User: The target is a PH domain-containing protein from Pseudomonadota, possibly just one domain of it.

Target sequence: MSFNRYRVQSAVELDIGCNDLTKWKSYLHKFKDYEVTTTRREKLRVELKKDAADLYFKAIFSLLDAINGLYHGRHSWAVIKVYYSVFFLLRCSLATKNVAFLKNNGIYTLNLEEGEKPQRRDQGTHLGERVSGDHKTTTVTFMSVFSDTDILLTNTVNGKNVYDWLMELRNQVNYRERVYRA

Starting minibinder: DLFEFFRVKFDLLSSPFSDEERKGYERILDKLEKAASSDDEEEAVELVEAAIEILSGLKERRIR

Model: All structures and binding outcomes here come from computed predictions, not measurements.

User: What happens to binding in the F5Y mutant?

Model: It is predicted to stay put. The mutation adds a hydroxyl in the binder's first helix, but neither version settles into a reliable pose, so there are no contacts to compare. The starting design remains the incumbent.

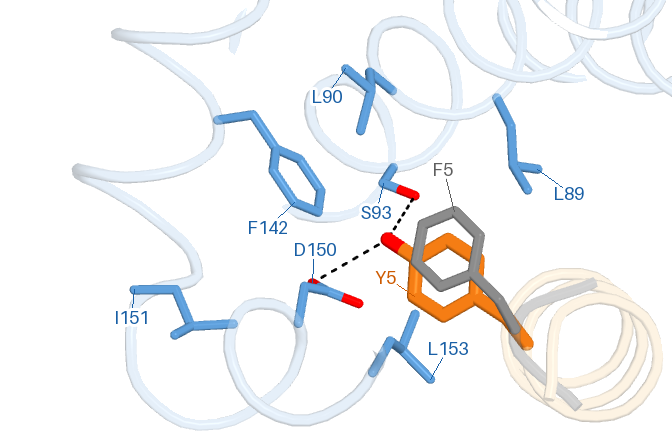
F5Y near target L89, L90, S93 and F142, with the old side chain gray, the new one orange and target residues blue. The close-ups each come from a single predicted structure, whose polar contacts are dashed; a bond that most other predictions lack is treated as absent in the text.

User: Is the effect of A35I on affinity positive, negative or null?

Model: Positive, as modelled. The binder now has a credible pose, with I35 in its second helix grazing target Y71. So light a touch hardly explains the gain, though the larger hydrophobic side chain may help the helices settle. A35I is kept.

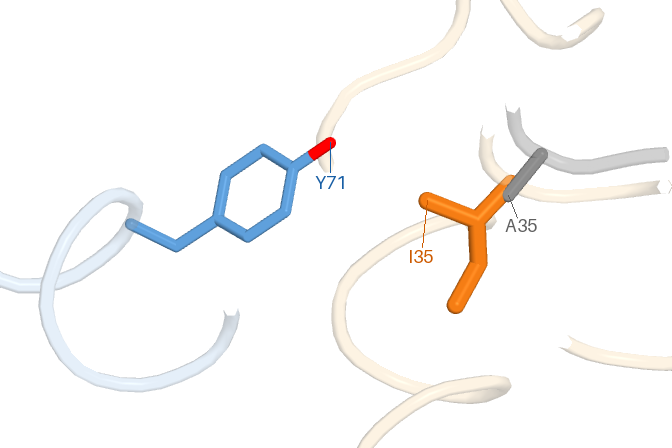
A35I beside target Y71.

User: Assume V45R is introduced. Is binding predicted to drop?

Model: No, it is predicted to stay level. Valine in the binder's third helix rests against target Y71. Arginine keeps that contact and adds a hydrogen bond to the Y71 backbone, with no clear benefit. The incumbent stands.

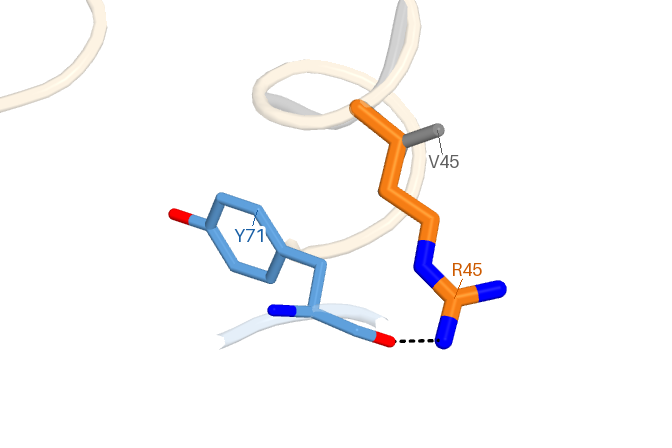
V45R beside target Y71.

User: Does K9D lose or gain affinity relative to the incumbent?

Model: It gains predicted affinity. Lysine in the first helix lies against target L89 and S93 and forms a salt bridge with D150. Aspartate gives up the bridge, keeps the other contacts, reaches Y56 and hydrogen-bonds to S93. Binder L12 and L13 also meet target T96 and A52, respectively, suggesting that the shorter side chain lets the helix seat better. K9D is carried forward.

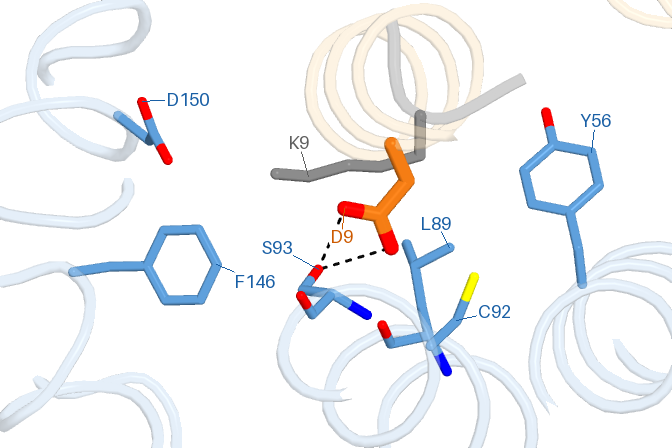
K9D among target Y56, L89, S93 and D150.

User: What happens to binding with F6L?

Model: It likely goes down. This first-helix phenylalanine nestles among target Y56, A59, I60, L63 and L89. Leucine preserves the backbone hydrogen bond to Y56 but packs only against I60 and L89, apparently too small for this hydrophobic patch. F6 stays.

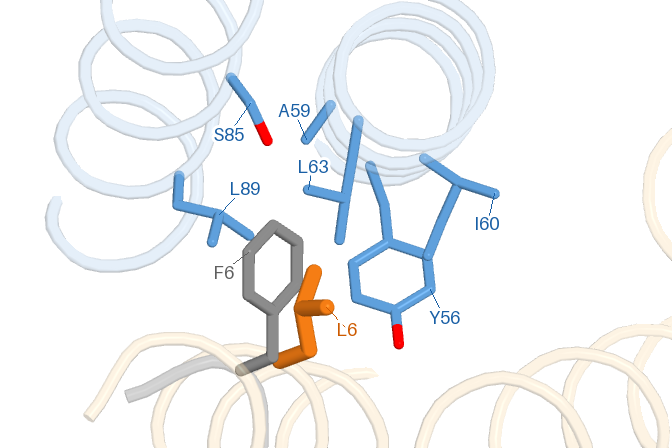
F6L among target Y56, A59, I60, L63 and L89.

User: Is the effect of S38T positive, negative or null?

Model: The predicted effect is positive. Neither residue at this binder loop position makes lasting contact with the target. Elsewhere, binder D9 picks up target C92 and binder R62 packs against target D54, so the benefit is presumably indirect. This mutant becomes the incumbent.

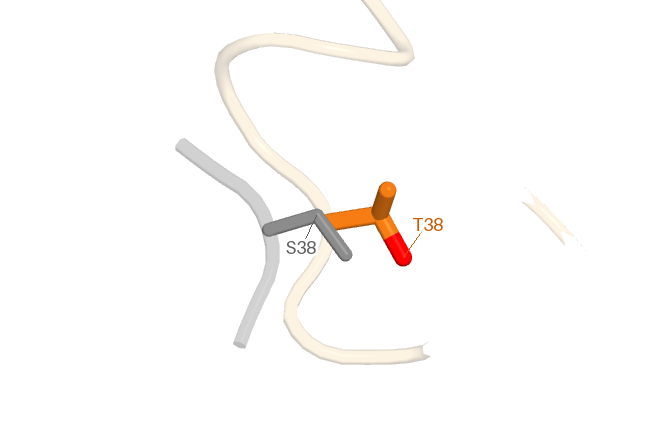
S38T, with no target residue close enough to draw.

User: Assume D1Y/L32I/R62Q is introduced. Is binding predicted to drop?

Model: Yes, it is predicted to drop sharply. Y1, at the binder's tip, leans more fully on target L152, and I32 in the second helix retains target L63 and L64. In the third helix, Q62 replaces arginine's salt bridge to target D54 with a hydrogen bond and loses packing against A53, D54 and F57. That loss is a plausible cause, but the mutations are not separated. None is kept.

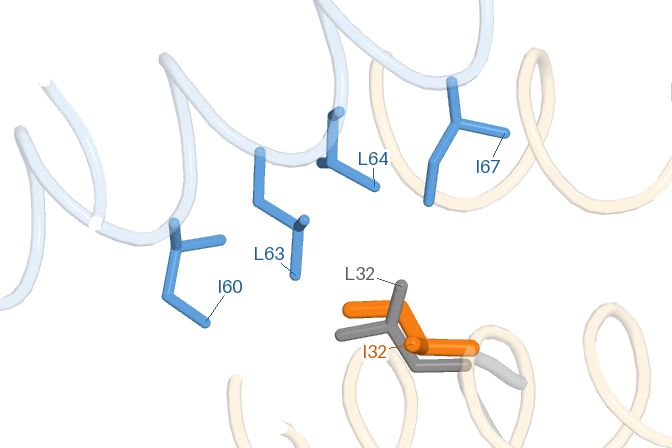
L32I among target I60, L63, L64 and I67.

User: Does V45R lose or gain affinity on the current incumbent?

Model: Neither, according to the prediction. Arginine again takes valine's place against target Y71, this time without the hydrogen bond, and binder V48 joins that contact. Either side chain seems adequate, and the incumbent is unchanged.

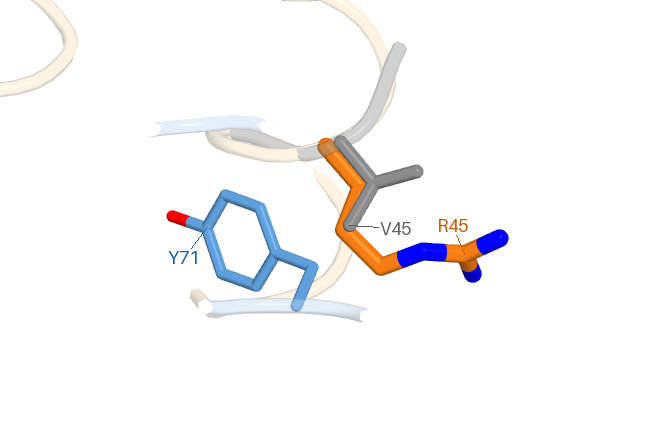
V45R next to target Y71.

User: What happens to binding with L2Y?

Model: It is expected to go down. Leucine, early in the first helix, only brushes target L63, V86 and L89. Tyrosine packs against these and S85, hydrogen-bonding to S85 and to the backbone of S85 and V86. However, binder F5 loses target L90 and F142 while gaining I151, and binder I28 loses target I60. In this setting, the ring may unseat other contacts. L2 stays.

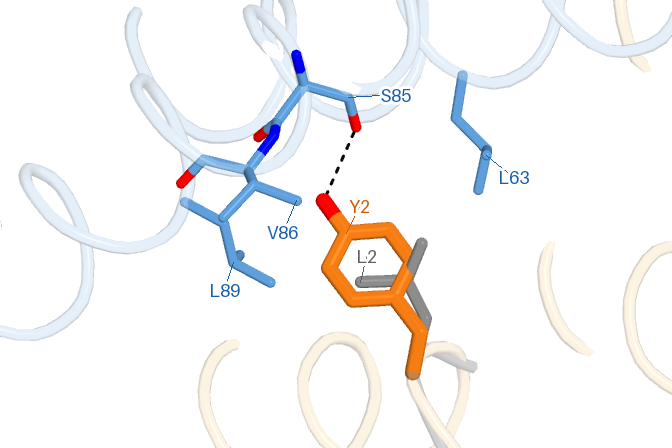
L2Y among target L63, S85, V86 and L89.

User: Is the effect of F5W/A44G/V45R/L55F positive, negative or null?

Model: Positive, by prediction. W5 keeps phenylalanine's contacts with target L89, L90, F142 and L152, trades Y163 for V86, and hydrogen-bonds to S93, as its indole NH allows. In the third helix, G44 eases away from target Y71 while R45 stays against it, and F55 covers the same target residues as leucine: F57, I60, F61 and L64. Binder F3 and I35 also reach target I67. The larger aromatics may fill the interface better, but no single mutation can be credited. All are carried forward.

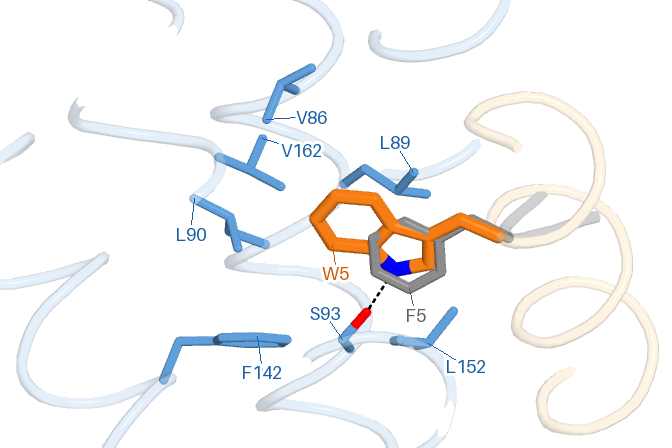
F5W among target V86, L89, L90, S93, F142 and L152.

User: Assume D1E/E4F/Y25W is introduced. Is binding predicted to drop?

Model: Yes, a large drop is predicted. E1 loses a faint touch on target N155, F4 in the first helix presses more closely on target I151, and W25 in the second adds target F57 to Y56 and I60. Meanwhile, binder P16 and K59 lose target A53 and F57, respectively. The added bulk may shift the binder, but the contacts do not explain so large a fall. The incumbent stands.

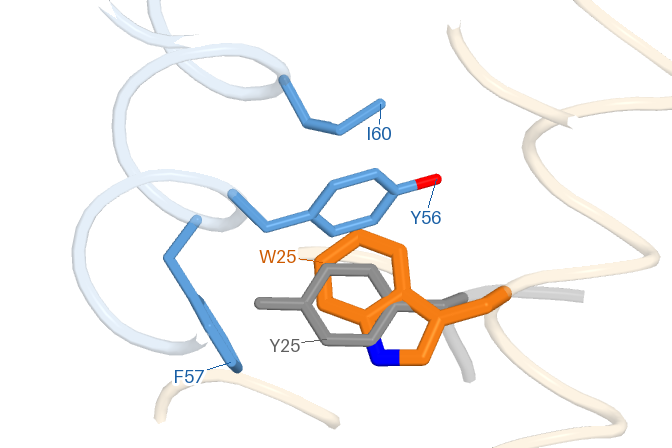
Y25W beside target Y56, F57 and I60.

User: Does K59S lose or gain affinity?

Model: Neither gain nor loss is predicted. Serine in the third helix touches target F57 just as lysine does, so length and charge seem to matter little here. K59 stays.

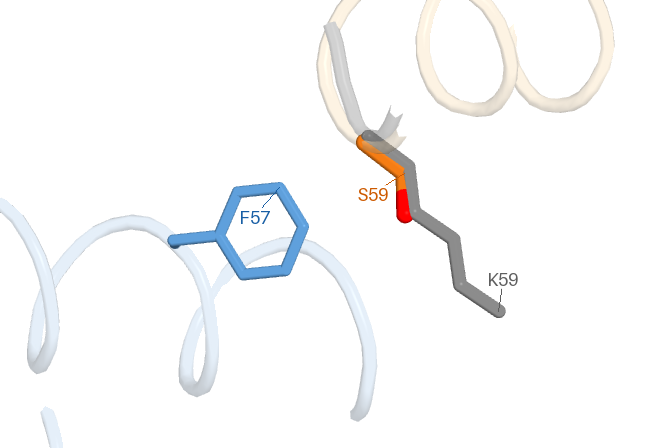
K59S beside target F57.

User: What happens to binding with L2V/D9G/Y25E/R45T?

Model: It likely goes far down, and no dependable pose remains. G9 cannot make aspartate's side-chain hydrogen bond to target S93 and may loosen the helix. E25 puts a charge where a ring lay against target Y56 and I60. V2 and T45 shorten side chains near target L63 and Y71, respectively. Any of these could contribute, and none is kept.

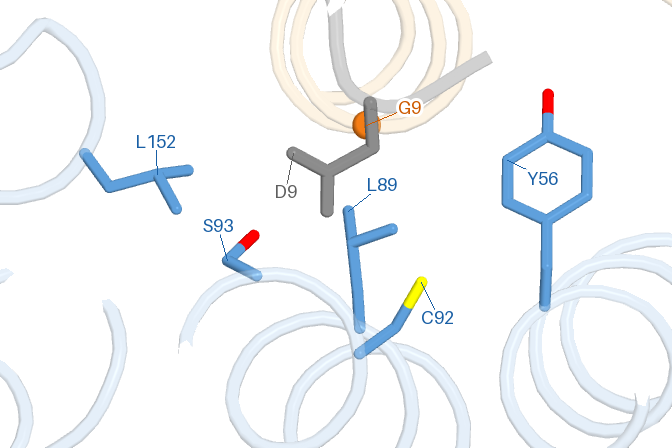
D9G near target Y56, L89, C92 and S93.

User: Is the effect of D1S/L2Y/F10A positive, negative or null?

Model: It is computed to be positive. S1 lets go of target N155, and A10 in the first helix still touches target Y56 without phenylalanine's ring. Y2 makes the same contacts and hydrogen bonds as before and adds target L152. This time binder position 5, now tryptophan, holds on to target L90 and F142, though it loses V86. Since L2Y alone scores worse on an earlier incumbent, its value probably depends on W5 or the accompanying mutations. This mutant is the new incumbent.

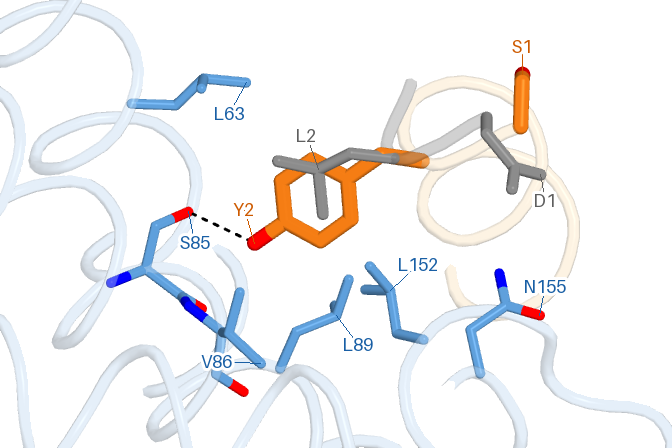
L2Y and D1S near target L63, S85, V86, L89, L152 and N155.

User: Assume R62Y is introduced. Is binding predicted to drop?

Model: Yes, it is predicted to drop steeply. Tyrosine still lies against target D54 and F57 and hydrogen-bonds to D54, but the salt bridge is gone. The mutant containing R62Q shares that loss, which suggests that the positive charge matters. R62 stays.

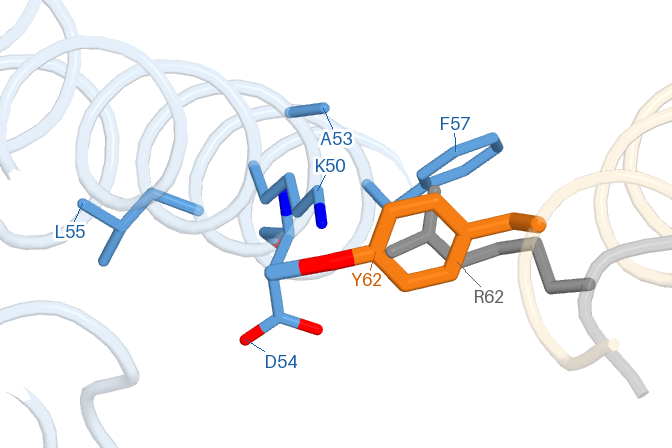
R62Y beside target D54 and F57.

User: Which design is best overall?

Model: The one produced by D1S/L2Y/F10A, which has a confident modelled interface and far better predicted binding than the start.

Its sequence: SYFEWFRVDADLLSSPFSDEERKGYERILDKLEKIASTDDEEEGRELVEAAIEIFSGLKERRIR

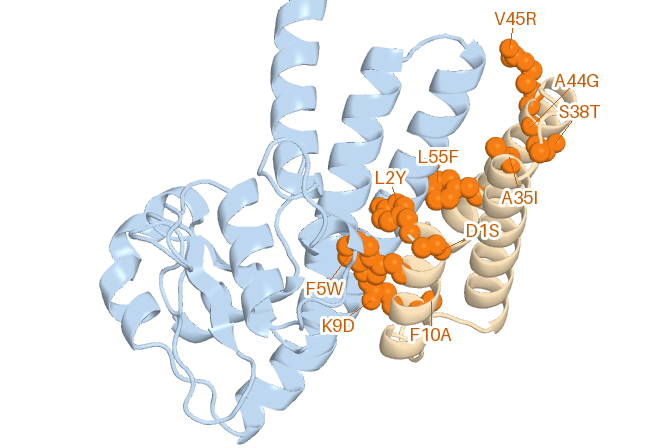
The final complex, with the target pale blue, the binder pale orange and side chains that differ from the start as orange spheres.

User: What does this target want from a binder?

Model: The predictions favor a largely hydrophobic face with a few well-placed polar groups. On the binder's first helix, that means an aromatic ring at 6 for target Y56, I60 and L63, a large aromatic at 5 for L89, L90 and F142, and a short hydrogen-bonding residue at 9 for S93. Tyrosine at 2 suits target S85 and V86, but only in the right company.

On the other helices, binder Y25, L32 and F55 cover the hydrophobic stretch from target F57 to L64, I35 sits by target Y71, and arginine at 62 pairs with target D54. Binder positions 45 and 59 tolerate the swaps tried.

The predictions argue against shrinking binder F6 or neutralizing R62 and, less certainly because other mutations come along, against glycine at 9 or replacing Y25. They also caution against adding bulk that wins local contacts at the expense of others.